# Changing a minibinder against an addiction module antitoxin

A single tryptophan sits in the binding site of this target, an addiction module antitoxin from Pseudomonadota. It lies on a strand beside a helical surface that mixes small and branched nonpolar side chains with several arginines. The binder is a helical protein of 67 residues. All structures here are models, and the effects on binding are estimates that no experiment has tested.

Target sequence: MKLAWTRRALNDLRRIADHIAADNPTAARALVEDIRPRAMNLQRFPLIGRIGGYQDTRELVVHKNYLLTYRLRGDEVQVLQVWHAAQRRR

Starting binder: MEKEVEQITEFVMDALEAGRYNAKDLIKQVEQLMEEVKGDPKLLRIATSLFILLKIVEAAQEAEEQQ

Backbone model:
């Protein structure tokens, strides 16, 4: 399947990346290496995420502190949001 | 330089949202921007965040754009 990023998801990633860039560039590299392969897994295994809080959505932990919210539409996996785990109630 | 950073940011965000881009080309442009603004911590932070974003998105989009 194709992986698509909504503007909101891209803005979420920028906010996370900005926070990391301010704090520790070495940590930024480690985070990319953790998130990248898990985002790639969505293209091959789109059902790997758990059922999300909204209908038609799923959540995938991509880093110990970060999750993706996504949905399946046609041949696309659409990433809707990226969350810091502390902001999730669960 | 601030305007250049803003223009490149919008260009990258638009390209990523559209899903039709060459990730390696975008990364090279952002790397050049990082070098140009390395003397300005605020602008470097912005350029670095774009670089991190591109590295995260790179593999998924590049594979799909092949065919």
């Amino acid at each position: 399947m194709k992986l698509a990023w909504t503007r909101r998801a891209l803005n979420d990633l920028r906010r996370i990346a900005d926070h990391i860039a301010a704090d520790n560039p070495t940590a930024a590299r480690a985070l990319v290496e953790d998130i990248r392969p898990r985002a790639m897994n969505l293209q091959r295994f789109p059902l790997i995420g758990r059922i999300g809080g909204y209908q038609d959505t799923r959540e995938l932990v991509v880093h110990k502190n970060y999750l993706l919210t996504y949905r399946l539409r046609g041949d696309e996996v659409q990433v809707l949001q990226v969350w810091h785990a502390a902001q999730r109630r669960r | 330089m601030e305007k250049e950073v803003e223009q490149i940011t919008e260009f990258v965000m638009d390209a990523l949202e559209a899903g039709r881009y060459n990730a390696k080309d975008l990364i090279k442009q952002v790397e050049q921007l990082m070098e140009e603004v390395k003397g300005d911590p605020k602008l470097l932070r912005i350029a670095t965040s774009l670089f991190i974003l591109l590295k995260i998105v790179e593999a998924a989009q590049e594979a799909e754009e092949q065919q």

The binder meets the target with its first and third helices. Helix 1 lies against the target's Arg7, Leu10, Asn11 and Arg14, while helix 3 runs from the target's Asp18 and Ala22 toward its Leu3 and Trp5. Each trial changes the parent, meaning the best design so far, and is compared with it.

## Trial 1: E17V

E17V leaves predicted affinity about the same, and the parent is kept. The binder's Glu17, in helix 1, both rests against target Arg7 and forms a salt bridge with it. Valine preserves the packing but has no charge to offer, and binder Glu10 and Met13 also lose their contacts with that arginine. The salt bridge at position 17 therefore appears dispensable.

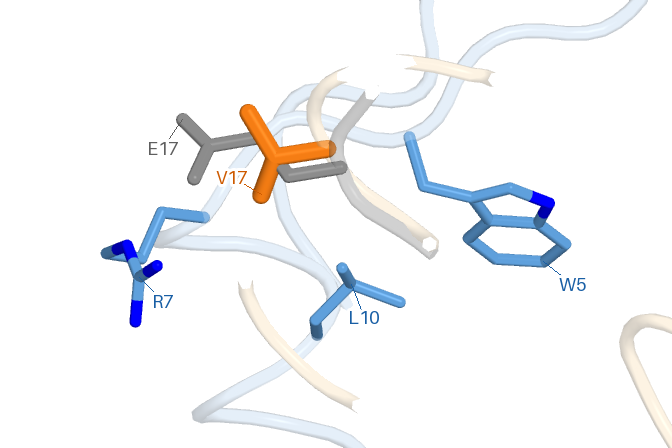
E17V beside target Trp5, Arg7 and Leu10, with the old side chain in gray, the new one in orange and the target's residues in blue. In every panel, a dashed line is a polar contact in that particular model; the discussion ignores those that don't recur across predictions.

## Trial 2: L53A + Q61H

With L53A + Q61H, predicted affinity falls, so neither change is retained. In helix 3 of the parent, Leu53 lies against target Leu13 and Arg14, whereas Gln61 only grazes target Leu3. The variant cannot be placed reliably on the target. Shortening leucine to alanine probably removes useful nonpolar surface, although the histidine may share the blame.

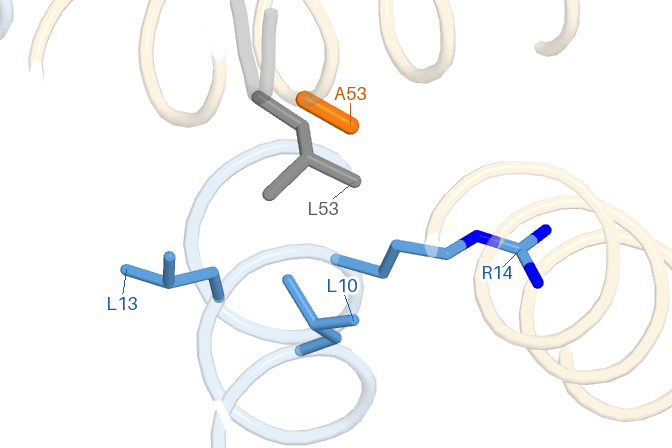
L53A, with the variant laid onto the parent's pose, near target Leu10, Leu13 and Arg14.

## Trial 3: E10D

E10D brings a large predicted loss and is dropped. Glu10 in the binder's first helix forms a salt bridge with target Arg7. Aspartate carries the same charge on a side chain one methylene shorter and is less favorable in a helix. Either reach or helix stability could matter, but the model yields no dependable complex in which to check.

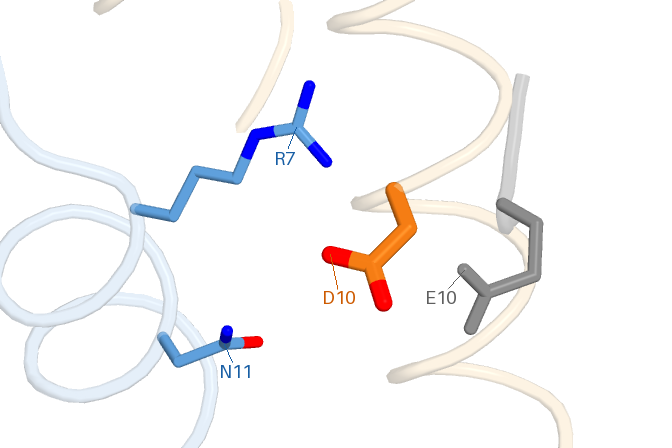
E10D shown with target Arg7 and Asn11.

## Trial 4: D14W + K55L

The pair D14W + K55L is predicted to impair binding severely, and the parent stands. Binder Asp14, in helix 1, pairs its charge with target Arg7, and binder Lys55, in helix 3, leans on target Val32. How the variant would sit is uncertain. Trading a salt bridge for a bulky neutral ring is a plausible cause, but it cannot be separated from the replacement of lysine.

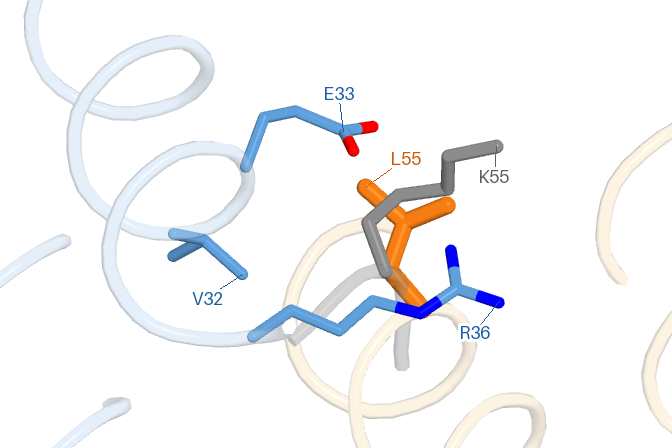
K55L shown with target Val32, Glu33 and Arg36.

## Trial 5: L16Y

Predicted affinity falls sharply with L16Y, which is set aside. Leu16 of binder helix 1 meets target Leu10 in a simple aliphatic contact. Tyrosine brings a longer, rigid side chain with a polar tip that may not fit there, though no trustworthy arrangement of the two proteins emerges to show this.

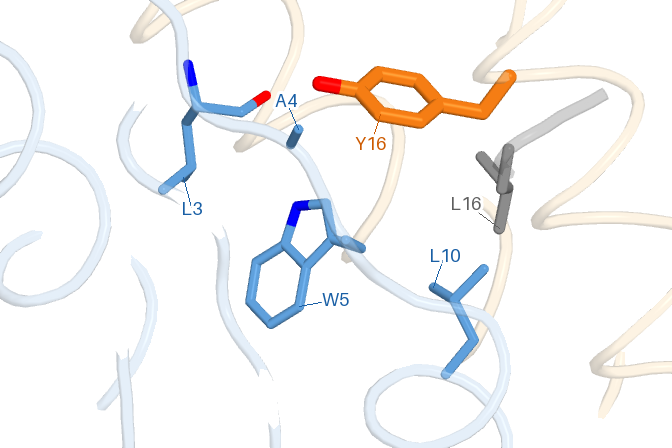
L16Y, superimposed on the parent's pose, with target Leu3, Ala4, Trp5 and Leu10.

## Trial 6: L16M

L16M also gives a large predicted loss, so leucine stays. Methionine is nonpolar and close to leucine in volume, yet the binder again lacks a well-defined placement. Excess bulk cannot readily explain both results at position 16. Together they suggest that the contact with target Leu10 favors leucine's compact, branched shape.

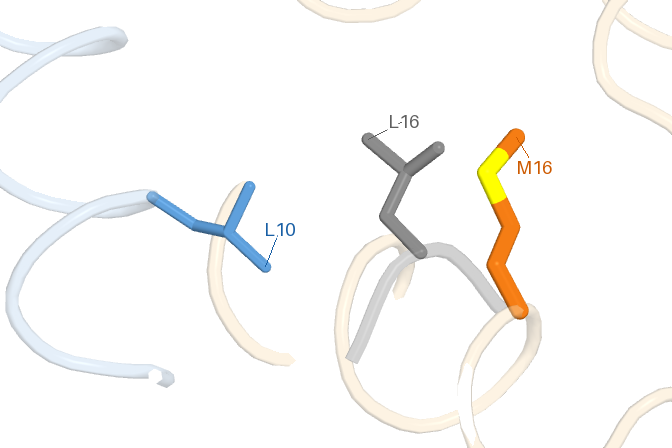
L16M, superimposed on the parent's pose, with target Leu10.

## Trial 7: I8L + E17V

I8L + E17V is predicted to improve binding, and this variant becomes the parent. Binder position 8, in helix 1, makes no consistent target contact as either isoleucine or leucine. Val17 again packs against target Arg7 without a salt bridge. Meanwhile, binder Met13 loses touch with Arg7, and binder Ile56 with target Val32.

The contacts do not explain the gain. Since E17V alone was neutral, the comparison points to I8L, by itself or together with the valine. Leucine may suit the helix or the binder's own packing better.

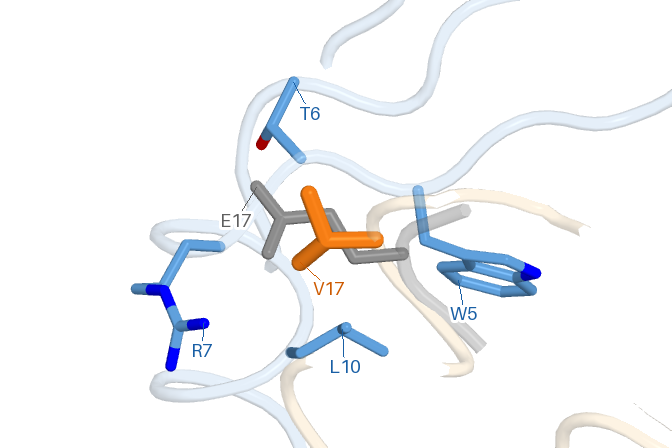
E17V shown with target Trp5, Thr6, Arg7 and Leu10.

## Trial 8: S49A + A60Y

Predicted affinity rises with S49A + A60Y, and both helix 3 changes are carried forward. Binder Ala49 sits against target Ala17 and Asp18, just as serine did. In the parent, Ala60 makes a backbone hydrogen bond with target Gln43. Tyr60 instead reaches a nonpolar cluster formed by the target's Leu3, Trp5, Ile35, Ala39 and Leu68.

Nearby, binder Ala63 now meets target Ala39, and binder Glu64 lies along target Lys2 and hydrogen bonds to the backbone of target Leu3. An aromatic ring filling space that alanine cannot reach is the likeliest explanation, although neither change is tested alone.

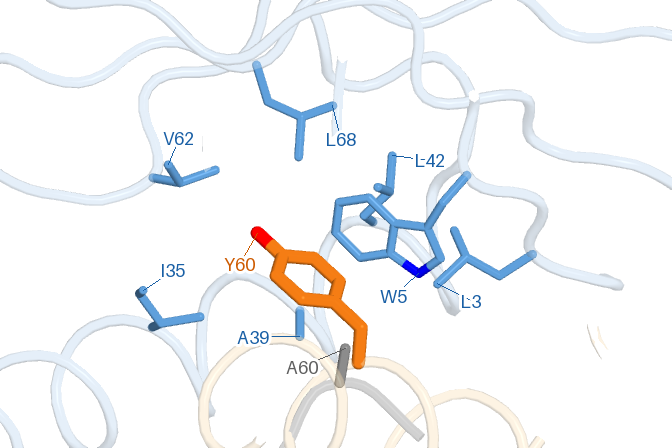
A60Y shown with target Leu3, Trp5, Ile35, Ala39, Leu42, Val62 and Leu68.

## Trial 9: I46Y + A59V

I46Y + A59V yields a predicted gain and gives the next parent. Both positions lie in helix 3. Binder Ala59 only skims the target, while the larger valine settles against target Val32, Ile35 and Arg36. Neither isoleucine nor tyrosine at binder position 46 holds a steady contact in this comparison. The added packing suggests that valine closes a small gap, but a contribution from tyrosine remains possible.

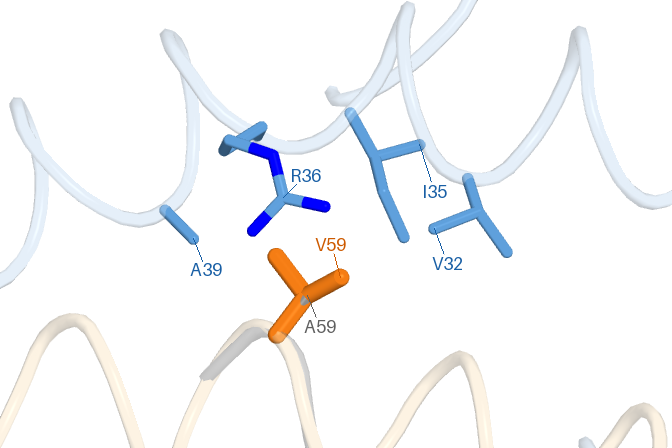
A59V shown with target Val32, Ile35, Arg36 and Ala39.

## Trial 10: A49Y + E64L

A large predicted loss follows A49Y + E64L, and both are discarded. The parent's Ala49 lies close to target Ala17 and Asp18, where serine also fitted but tyrosine may be too large. Leucine at binder position 64 has no side-chain group to replace glutamate's hydrogen bond to the backbone of target Leu3. Both explanations are tentative, because the variant's position on the target is unresolved.

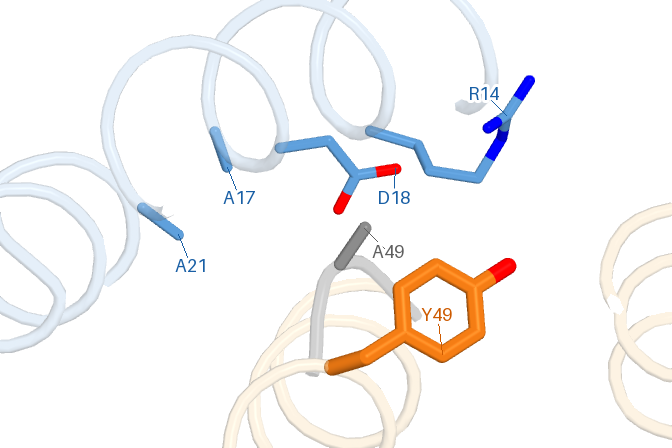
A49Y shown with target Arg14, Ala17, Asp18 and Ala21.

## Trial 11: R45K + I52L

With R45K + I52L, predicted affinity falls steeply, leaving the parent in place. In binder helix 3, Lys45 keeps arginine's contact with target Ala22 but loses the salt bridge to target Asp18. Binder Leu52 still meets target Ala17, Ile20 and Ala28 but, unlike isoleucine, misses Ala21. Binder Val59 also parts from target Val32. Preserving charge and hydrophobicity seems insufficient here, presumably because the geometry of one or both side chains matters.

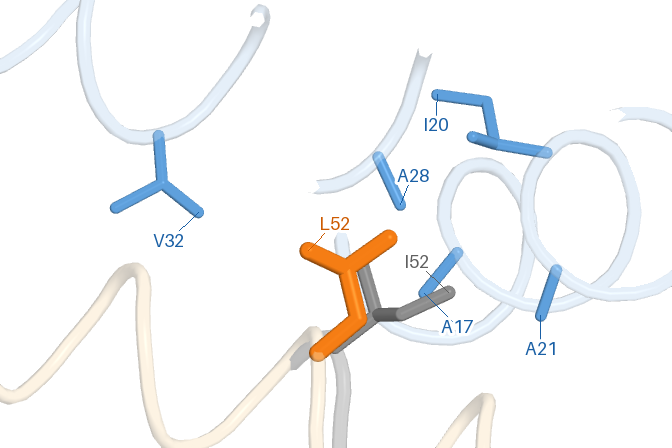
I52L shown with target Ala17, Ile20, Ala21, Ala28 and Val32.

## Trial 12: T9E + E64D

T9E + E64D is predicted to impair binding greatly and is not adopted. Thr9 in binder helix 1 hardly reaches target Arg14. Glutamate packs against that arginine and forms a salt bridge with it, while binder Met13 shifts its contact from target Asn11 to Arg14.

In helix 3, Asp64 makes a backbone hydrogen bond with target Gln43, but gives up glutamate's packing on target Lys2 and Gln43 and its bond to the Leu3 backbone. Binder Val59 loses target Val32 and Ile35. These losses may outweigh anything the new salt bridge provides.

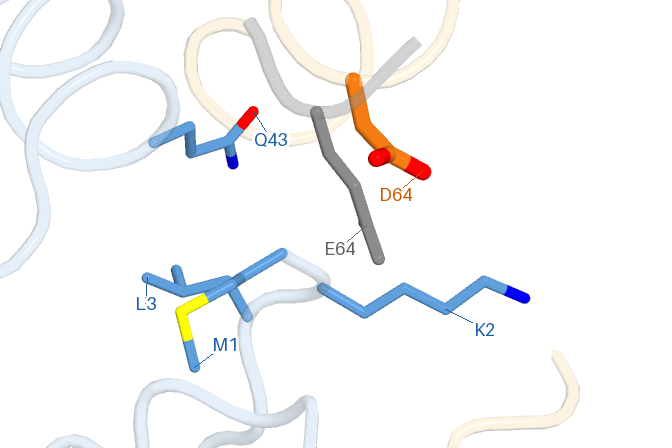
E64D shown with target Met1, Lys2, Leu3 and Gln43.

## Trial 13: I56M + Y60D

I56M + Y60D produces a large predicted loss, and the parent is retained. Binder Met56, in helix 3, keeps isoleucine's contact with target Leu13 and adds Val32. Binder Asp60, however, abandons the cluster around target Trp5 and merely brushes Arg36. Binder Glu58 gains a backbone hydrogen bond with that arginine, but binder Ile52 loses target Ile20, and binder Val59 loses target Val32 and Ile35.

A short, charged side chain is costly to bury among nonpolar groups. That makes Y60D the likelier cause, without clearing the methionine.

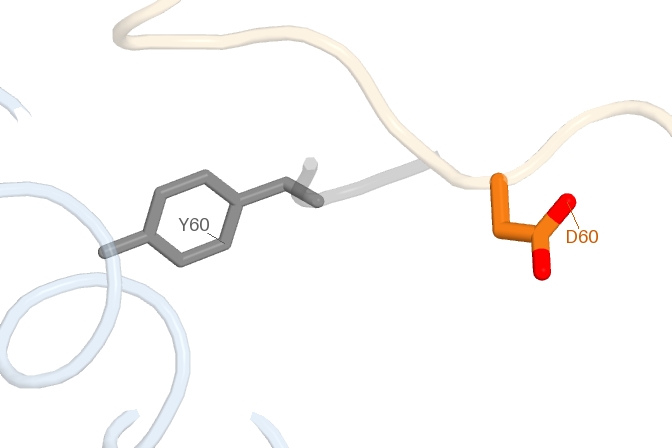
Y60D, with the parent laid onto the variant's pose and no target residue near enough to be drawn.

## Trial 14: A49E + E64I

Predicted affinity falls markedly with A49E + E64I, and neither is kept. No reliable complex is obtained, so the reasoning rests on the parent. Glutamate at binder position 49 would put extra bulk and a negative charge beside target Asp18. Isoleucine at binder position 64 cannot offer a side-chain hydrogen bond to target Leu3. The result echoes trial 10, but again the two positions change together.

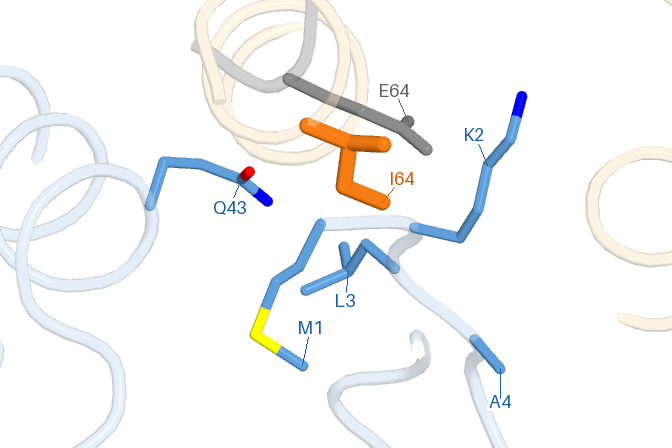
E64I, with the variant laid onto the parent's pose, near target Met1, Lys2, Leu3, Ala4 and Gln43.

## Trial 15: R20H

R20H brings a predicted gain and joins the parent. Position 20 lies in a binder loop, and neither arginine nor histidine touches the target consistently. Elsewhere, binder Glu64 stops packing against target Gln43, so the contacts offer no explanation. Removing a positive charge might ease repulsion from this arginine-rich target, or histidine might suit the loop better.

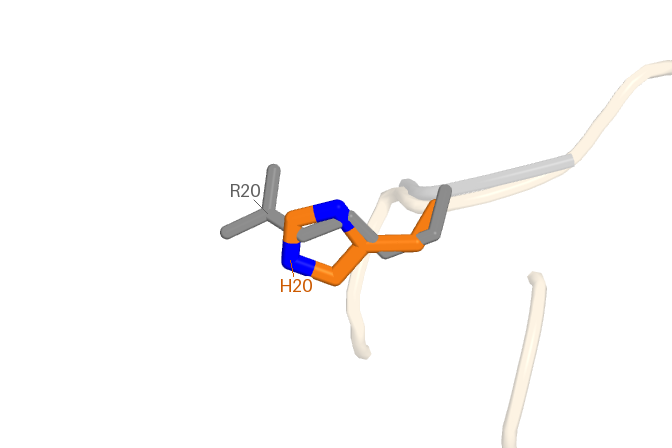
R20H, with no target residue near enough to be drawn.

## Trial 16: L53I + Q67K

L53I + Q67K is predicted to impair binding substantially, so the parent is unchanged. Binder Ile53 touches target Leu13 and Arg14 as leucine did. At the binder's C terminus, Gln67 rests on target Gln43, whereas lysine makes only glancing contact with target Met1. Binder Val59 also loses target Val32. Isoleucine branches nearer the backbone and may shift the helix, while lysine removes a contact and adds positive charge; either could be responsible.

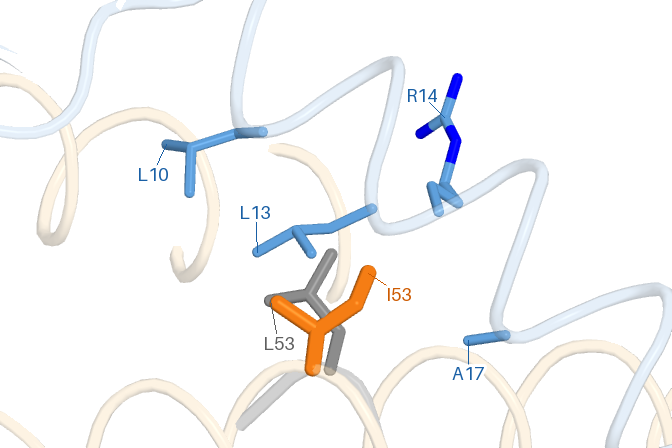
L53I shown with target Leu10, Leu13, Arg14 and Ala17.

## Trial 17: L53E + V59A

The outcome of L53E + V59A is a large predicted loss, and both changes are rejected. The model cannot settle on a placement for this variant. Glutamate at binder position 53 could in principle pair with target Arg14, but it would also put a charge against target Leu13. Alanine at binder position 59 would probably surrender valine's packing on target Val32, Ile35 and Arg36. Both changes strip nonpolar surface from helix 3.

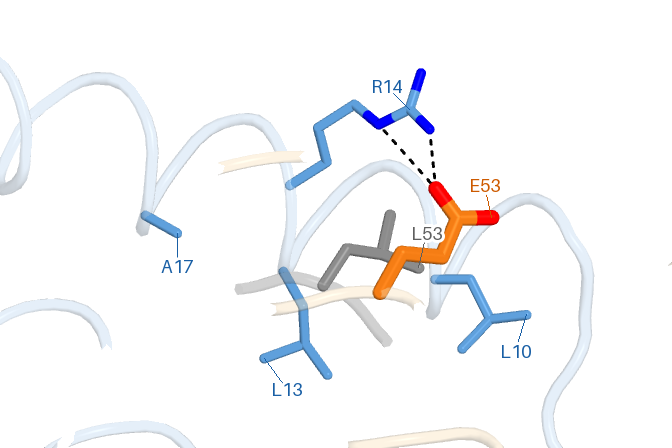
L53E shown with target Leu10, Leu13, Arg14 and Ala17.

## The resulting design

The best design is the one from trial 15, carrying I8L + E17V + R20H + I46Y + S49A + A59V + A60Y. Its predicted binding is far better than that of the starting binder, and its interface is modeled with confidence.

Final binder: MEKEVEQLTEFVMDALVAGHYNAKDLIKQVEQLMEEVKGDPKLLRYATALFILLKIVEVYQEAEEQQ

In this complex, binder Tyr46 packs against target Arg14 and hydrogen bonds to it, an interaction that was not steady when the tyrosine was introduced. Binder Glu62 also forms a salt bridge with target Arg36.

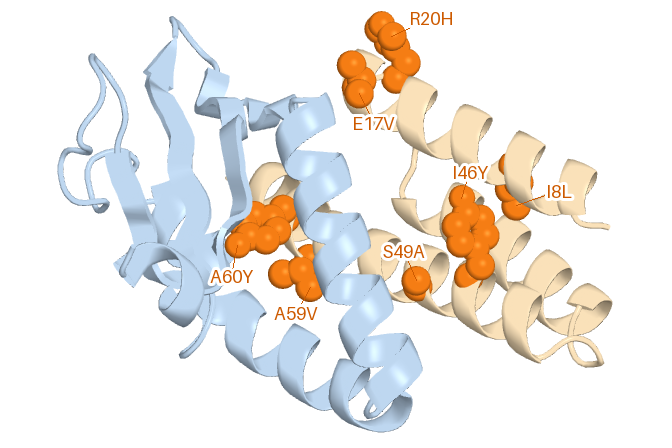
The whole final complex, with the target in pale blue, the binder in pale orange and the side chains that differ from the start as orange spheres.

## What this target wants from a binder

The predictions favor a largely nonpolar face on binder helix 3, with side chains sized to the surface beneath them. A small residue suits position 49, opposite target Ala17 and Asp18. The binder's Ile52, Leu53, Ile56 and Val59 cover the target's helices, its Val57 meets target Trp5, and its Tyr60 occupies the cluster around that tryptophan. On binder helix 1, the models prefer leucine at position 16, against target Leu10.

Polar contacts border this face: binder Asp14 with target Arg7, binder Arg45 with target Asp18, and binder Glu64 with the backbone of target Leu3. Binder position 17 needs no charge. Away from the contacts, the predictions favor histidine at 20 and, alongside Val17, leucine at 8.

Single changes argue against aspartate at binder position 10 and tyrosine or methionine at 16. Paired changes argue, less directly, against bulk at 49, charge at 53 or 60, and replacing Leu53 or Glu64. Several seemingly conservative changes accompany large predicted losses, so the models favor matching the length and branching of each side chain as well as its chemical class.